A tryptophan on a short helix is the landmark of this site on large ribosomal subunit protein uL24 from Synechococcus sp., and around it lie arginines, lysines and a small hydrophobic patch. The binder was an 81-residue minibinder that presented two helices to this surface. All structures and binding effects described here were predicted by computation, and none was measured.

Target sequence: MATASPTRTKMRIRKGDTVQVIAGKDKGKTGEVLRTLPWENRVVVQGVNLRTRHVKPAQEGESGRIVTEEASLHASNVMVYSTDKKVASRVEIVVDKDGNKKRKLKKTGELLD

Starting binder: DREERLRRFERRVERIEDEYDDRQDELRDRYWDRRDAMEDAGAPDEALDRLAERHHRIDDALFDEFRQRIRRELRRFARAQ

Computed backbone of the complex, before any changes:
Amino acid sequence: MATASPTRTKMRIRKGDTVQVIAGKDKGKTGEVLRTLPWENRVVVQGVNLRTRHVKPAQEGESGRIVTEEASLHASNVMVYSTDKKVASRVEIVVDKDGNKKRKLKKTGELLD
Amino acid sequence: DREERLRRFERRVERIEDEYDDRQDELRDRYWDRRDAMEDAGAPDEALDRLAERHHRIDDALFDEFRQRIRRELRRFARAQ
């Protein structure tokens, strides 16, 4: 049975969050988090870090195809973005009266859960 | 016995995972503290980008070390079979 320790899922960014890229080649772009790679501390963001590759044909006579996919980027390169307030913010963990952990945008006070 | 060896293996893996999580937390906290301080001091975007790239490389190296430790435990367990 999993322990009560939260350390194994330390990422404060989750699938479905809107994030803004704050460093690197895609700086300024926003997008929805498609998935996370928690052990690697990486995220995949819609429309960000796109890579194009050719997929070789599996059968004789078939043409190959071109696939464009989002590659992962390090979580330190993004912040959660408030679409309402139009600002990127770090996330803090707050505990409500019932002991439940919630994510809160530091700059805006918005609860994300 | 076999059941006890499996439990010891599982405990060792859990310890490695916990240590990795703790070290990740330390790196994350140091990075954001440093980034906040640099922003407060008016550091240019280029300096913030270099800090992020350095943090990225260190964090990737930590993950590689973690992966190697797990592999060593797997090999140790396999040899005891």
């Amino acid at each position: 049975m999993a322990t009560a320790s939260p350390t194994r899922t330390k990422m404060r960014i989750r699938k479905g969050d809107t994030v803004q890229v704050i460093a690197g080649k895609d700086k300024g772009k926003t997008g929805e988090v498609l998935r996370t790679l928690p052990w690697e501390n990486r995220v995949v963001v819609q429309g960000v870090n796109l890579r194009t590759r050719h997929v070789k044909p599996a059968q004789e006579g078939e043409s190959g195809r071109i696939v464009t996919e989002e590659a992962s980027l390090h979580a330190s390169n993004v912040m959660v973005y408030s679409t309402d307030k139009k600002v990127a913010s770090r996330v803090e963990i707050v505990v409500d009266k019932d002991g439940n952990k919630k994510r809160k945008l530091k700059k805006t006070g918005e609860l994300l859960d | 016995d076999r059941e006890e060896r499996l439990r010891r293996f599982e405990r060792r893996v859990e310890r490695i995972e916990d240590e990795y999580d703790d070290r990740q937390d330390e790196l994350r906290d140091r990075y954001w503290d440093r980034r906040d301080a640099m922003e407060d001091a008016g550091a240019p975007d280029e300096a913030l980008d270099r800090l992020a790239e350095r943090h990225h490389r260190i964090d990737d190296a930590l993950f590689d070390e973690f992966r190697q430790r797990i592999r060593r435990e797997l090999r140790r367990f396999a040899r005891a079979q």

Each trial edited the best design so far, called the parent, and was compared with it. Edits always refer to the binder.

## Trial 1: D21W and W32S

Swapping in D21W and W32S together gave a far weaker binder in the prediction. In the parent's first helix, D21 only grazed the target's R8 and W39, while W32 lay against its I22, M79 and R90. The variant could not be placed on the target with confidence. Shrinking W32 to serine plausibly uncovered that hydrophobic patch, and a tryptophan at 21 may have crowded the interface, but the effects could not be separated. Neither edit was kept.

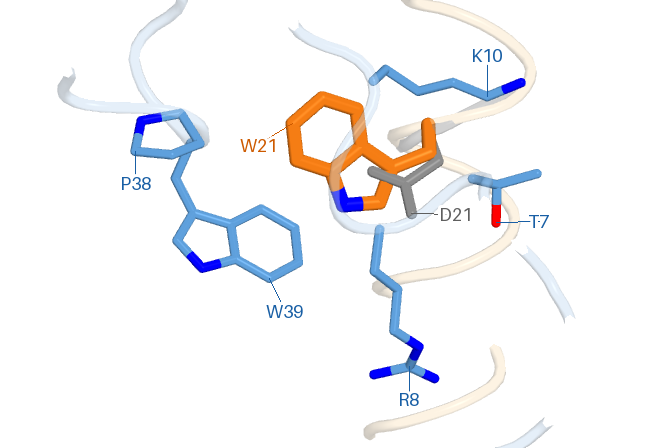
D21W laid onto the parent's pose near target R8, K10, P38 and W39, with the old side chain gray, the new one orange and target residues blue. The close-ups each come from a single predicted structure, whose polar contacts are dashed; the description keeps to bonds found in a majority of the models.

## Trial 2: D18A

The complex with the D18A variant was predicted to be about as tight as the parent's. D18, on the first helix, had formed a salt bridge with the target's R8, whereas alanine made no lasting contact. The binder's D59 also lost its hydrogen bond to target N41. The bridge was apparently dispensable, perhaps because the binder's E17 also paired with R8. The parent stayed.

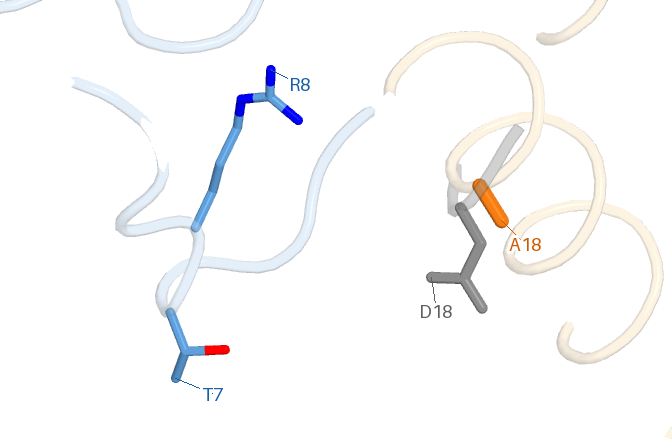
D18A beside target T7 and R8.

## Trial 3: E17K

One would expect the E17K variant to bind more weakly than the parent. E17 had rested against the target's R8 and W39 and formed a salt bridge with R8. Lysine gave all this up for a hydrogen bond to target S5. Lost packing and a positive charge near an arginine probably both counted against it, and E17 was retained.

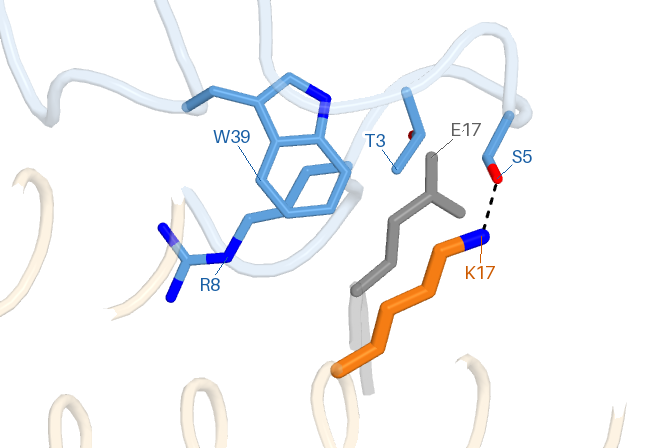
E17K with target T3, S5, R8 and W39.

## Trial 4: D25E and Y31H

D25E with Y31H was a large predicted regression from the parent. On the first helix, D25 had packed and paired its charge with the target's K10, and Y31 had leaned on target S76. No reliable binding pose emerged for the variant. Glutamate preserves the charge, which made the smaller, more polar histidine the likelier suspect, though this trial could not decide. Both edits were dropped.

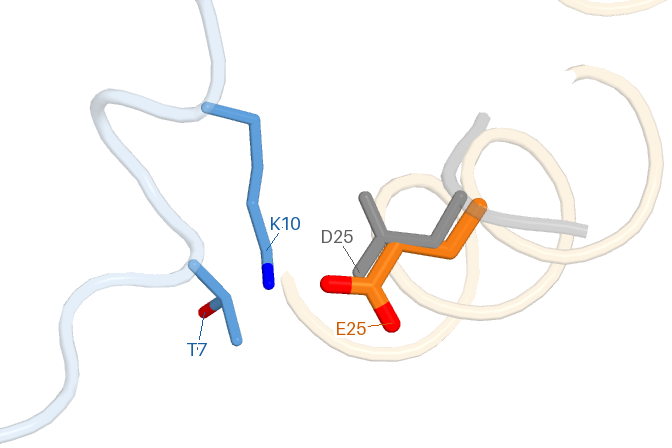
D25E laid onto the parent's pose, near target T7 and K10.

## Trial 5: H56N

Introducing H56N greatly increased the predicted affinity. On the second helix, H56 had packed against the target's H74 and hydrogen-bonded to its R42. Asparagine stayed against H74 but bonded to target S76 and N77 instead. The hydrogen bond to H74 passed from the binder's D59 to its D60, and the binder's R28 no longer sat close to the like-charged target R12. A compact amide that both donates and accepts hydrogen bonds seemed well matched to this polar corner. The variant became the parent.

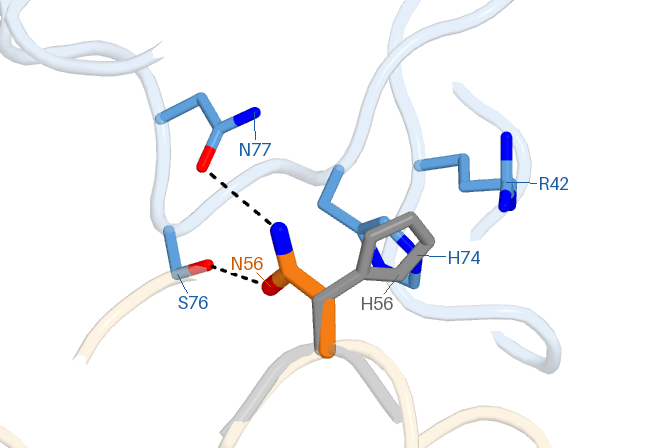
H56N among target R42, H74, S76 and N77.

## Trial 6: R67Y

With R67Y swapped in, the binder was predicted to bind much like the parent. R67, farther along the second helix, had no persistent contact with the target, and tyrosine merely brushed its N-terminal M1. The ring apparently found little to pack against, and the edit was not kept.

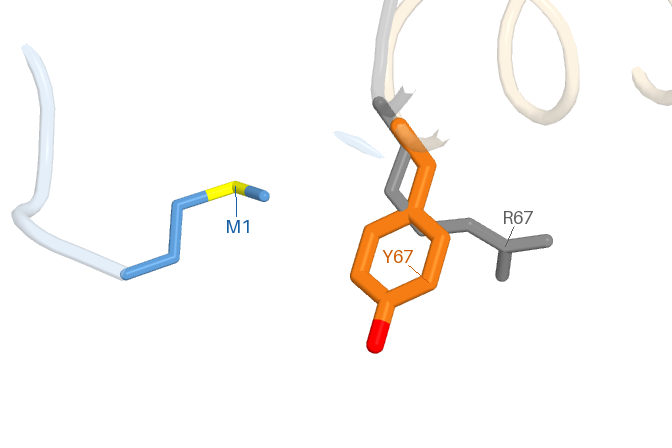
R67Y near target M1.

## Trial 7: R35E

The complex with the R35E variant was modelled as far weaker than the parent's. R35, late in the first helix, had only light contact with the target's I22, yet the variant had no dependable pose. That contact hardly explains so large an effect. Reversing the charge in an already acidic stretch of the binder may have unsettled the region around its W32. R35 stayed.

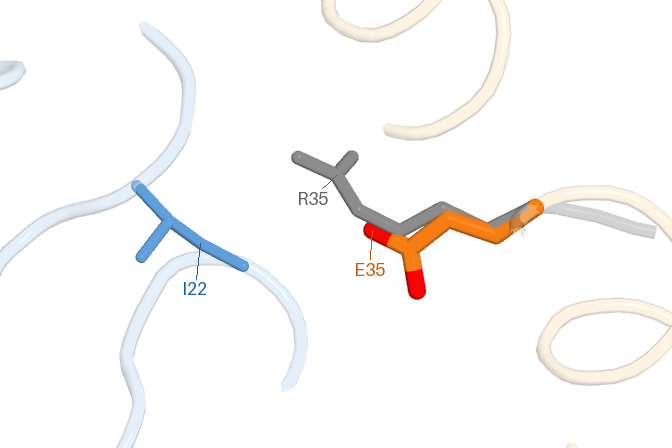
R35E laid onto the parent's pose, next to target I22.

## Trial 8: F63R

The F63R variant would be expected to bind much more weakly than the parent. F63, on the second helix, had packed against the target's W39 and E40. Arginine kept those contacts and added a salt bridge to E40, while the binder's R67 also paired with E40 and its I70 reached W39. However, the new charge lay close to target R42. That repulsion, and the loss of an aromatic partner for W39, probably outweighed the added contacts. F63 was retained.

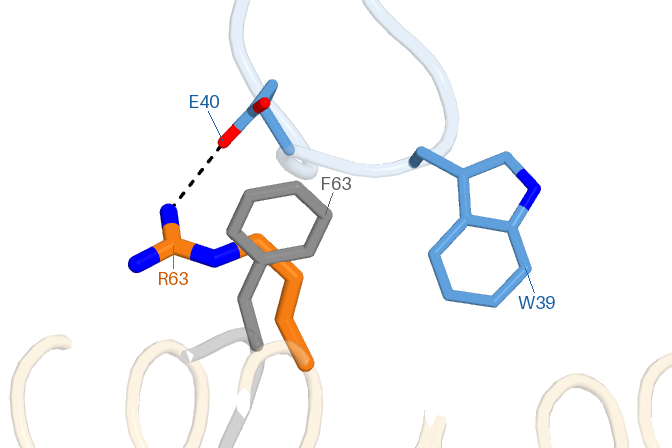
F63R against target W39 and E40.

## Trial 9: L6M and I70L

L6M with I70L brought no appreciable change in predicted binding. Position 6 sat early in the first helix and position 70 well along the second, and neither held a contact with the target before or after. These were conservative hydrophobic exchanges outside the interface, and the parent stood.

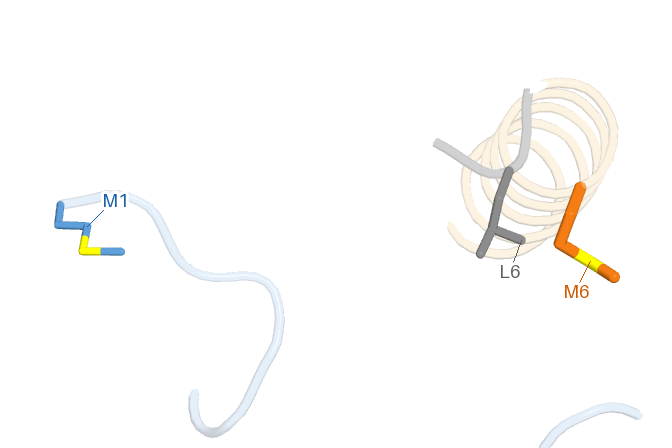
L6M, with target M1 drawn.

## Trial 10: L6Y

Introducing L6Y left the predicted affinity essentially unchanged. Even the larger aromatic side chain established no contact with the target, again suggesting that position 6 had little bearing on recognition. Leucine stayed.

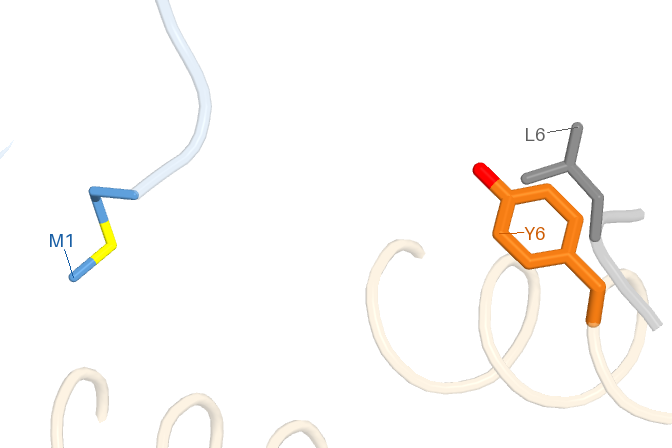
L6Y, with target M1 drawn.

## Trial 11: D21S and R28N

Swapping in D21S and R28N produced a stronger binder in the model. In this parent, D21 had a salt bridge with the target's R8, and serine instead packed against R8 and hydrogen-bonded to its backbone. R28 had scarcely reached target K10, whereas asparagine bonded to target N41. Elsewhere on the first helix, Q24 gained a hydrogen bond to the backbone of target P38, and D29 took over from D25 as the salt-bridge partner of K10.

Smaller neutral side chains may have let the helix settle more closely, and removing an arginine should suit this basic surface. Neither edit could be credited alone, and both were carried forward.

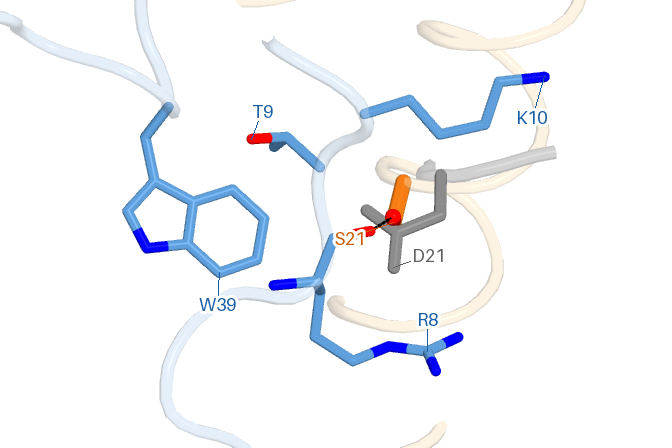
D21S with target R8, T9, K10 and W39.

## Trial 12: N56L

The complex with the N56L variant was predicted to be less tight than the parent's. Leucine, close to asparagine in size, still packed against the target's H74 but could not hydrogen-bond to its S76 and N77. The binder's D59 replaced D60 as the hydrogen-bond partner of H74, and target K10 returned from the binder's D29 to D25. Histidine, asparagine and leucine had all packed on H74, so the advantage of asparagine most likely lay in its polar network. N56 was retained.

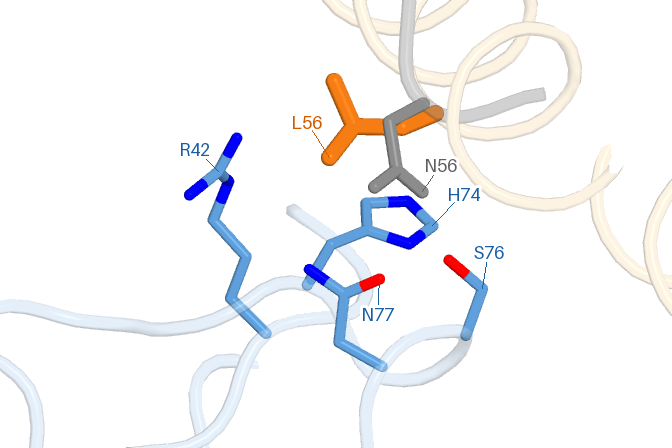
N56L among target R42, H74, S76 and N77.

## Trial 13: D59I

One would expect the D59I variant to bind more tightly than the parent. D59, on the second helix, had hydrogen-bonded to the target's N41, while isoleucine only skimmed target E40 and N41. The contacts alone do not account for the gain. Possibly it helped to remove a carboxylate near E40, or to avoid the cost of stripping water from one, especially as the binder's N28 already bonded to N41. The variant became the parent.

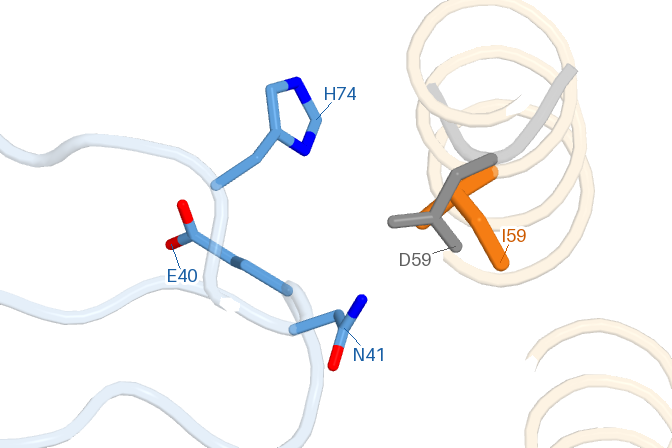
D59I beside target E40, N41 and H74.

## Trial 14: E14H and D18E

E14H with D18E was predicted to be on a par with the parent. On the first helix, the faint contact of E14 with the target's R8 disappeared with histidine, and the salt bridge from D18 to R8 dwindled to a glancing touch with glutamate. As with D18A, that bridge seemed expendable. Neither edit was adopted.

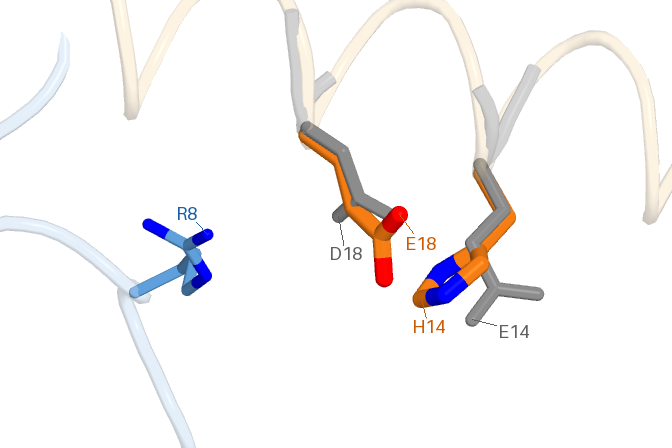
D18E and E14H near target R8.

## Trial 15: D25E

Introducing D25E by itself left the computed affinity about where it was. D25 had packed against the target's K10 and hydrogen-bonded to its backbone, and the longer glutamate kept the packing but traded that bond for a salt bridge. The binder's E14, D33 and F66 gained contacts with target R8, R90 and W39, respectively, to no net benefit. This tolerance pointed toward Y31H as the trouble in trial 4, although the parent had changed since then. D25 stayed.

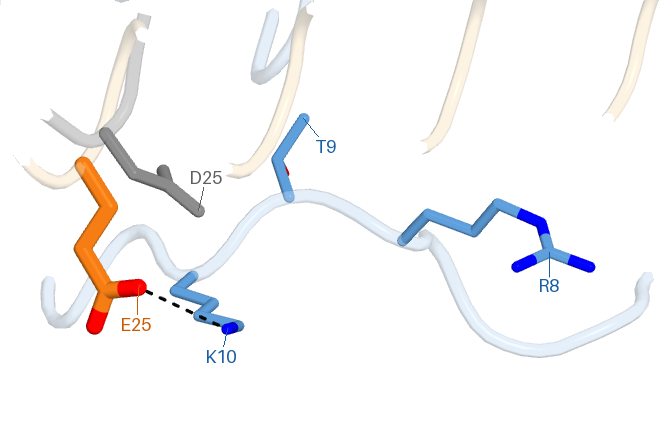
D25E with target R8, T9 and K10.

## Trial 16: D18E

Swapping in D18E alone gave a binder predicted to match the parent. Glutamate kept the salt bridge to the target's R8 and added packing against it, and the binder's D22 paired with R8 too. Adding charge pairs here seemed to matter as little as removing the one from D18, probably because they were exposed to water. The parent stood.

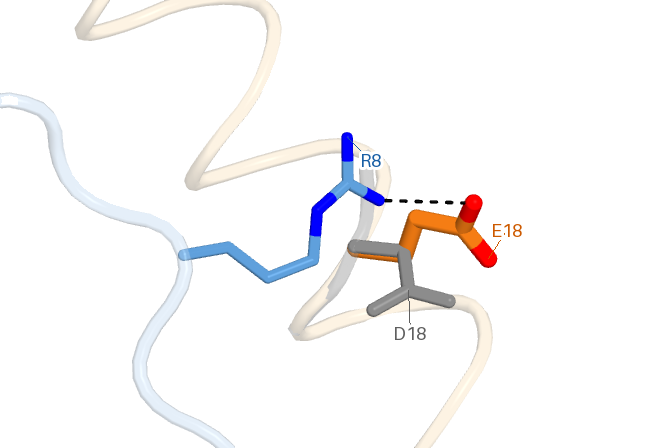
D18E beside target R8.

## What the target wants

The best design came from trial 13 and carried D21S, R28N, H56N and D59I. It was predicted to bind far better than the starting design, with a confidently modelled interface.

Final binder: DREERLRRFERRVERIEDEYSDRQDELNDRYWDRRDAMEDAGAPDEALDRLAERHNRIIDALFDEFRQRIRRELRRFARAQ

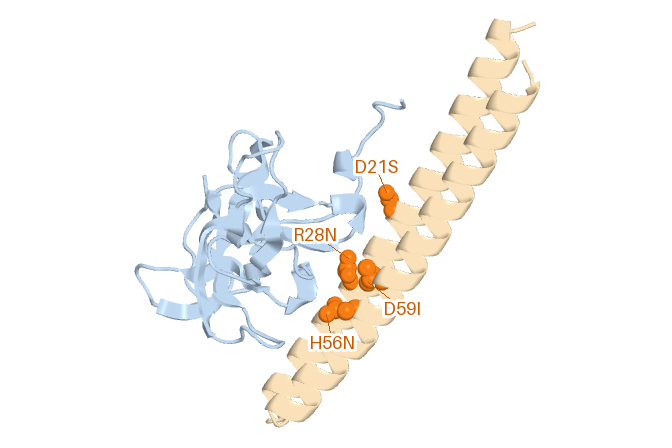
The whole final complex, with the target pale blue, the binder pale orange and the side chains that differ from the start as orange spheres.

The predictions favored an aromatic setting for the target's W39, supplied by the binder's F63 and Y20, with E17 packed alongside. At the other end of the site, the binder's W32 covered target I22, M79 and R90, with Y31 on target S76 and R35 on I22. All three are worth preserving, although W32 and Y31 were changed only in paired edits.

Between these patches, the predictions favored compact, uncharged side chains. The clearest case was asparagine at binder position 56, bonding to target S76 and N77. Isoleucine was preferred to aspartate at 59, and serine at 21 with asparagine at 28 helped as a pair. Binder acids met the target's basic residues, with D18 at R8, D29 at K10, D45 and D49 at K27, and D60 at R42, but extra salt bridges were no guarantee of better predicted binding.

The changes to avoid were charge reversal at binder positions 17 and 35, arginine at 63, and leucine or histidine in place of N56. The substitutions tried at 6, 14, 18, 67 and 70, and D25E on its own, made little predicted difference.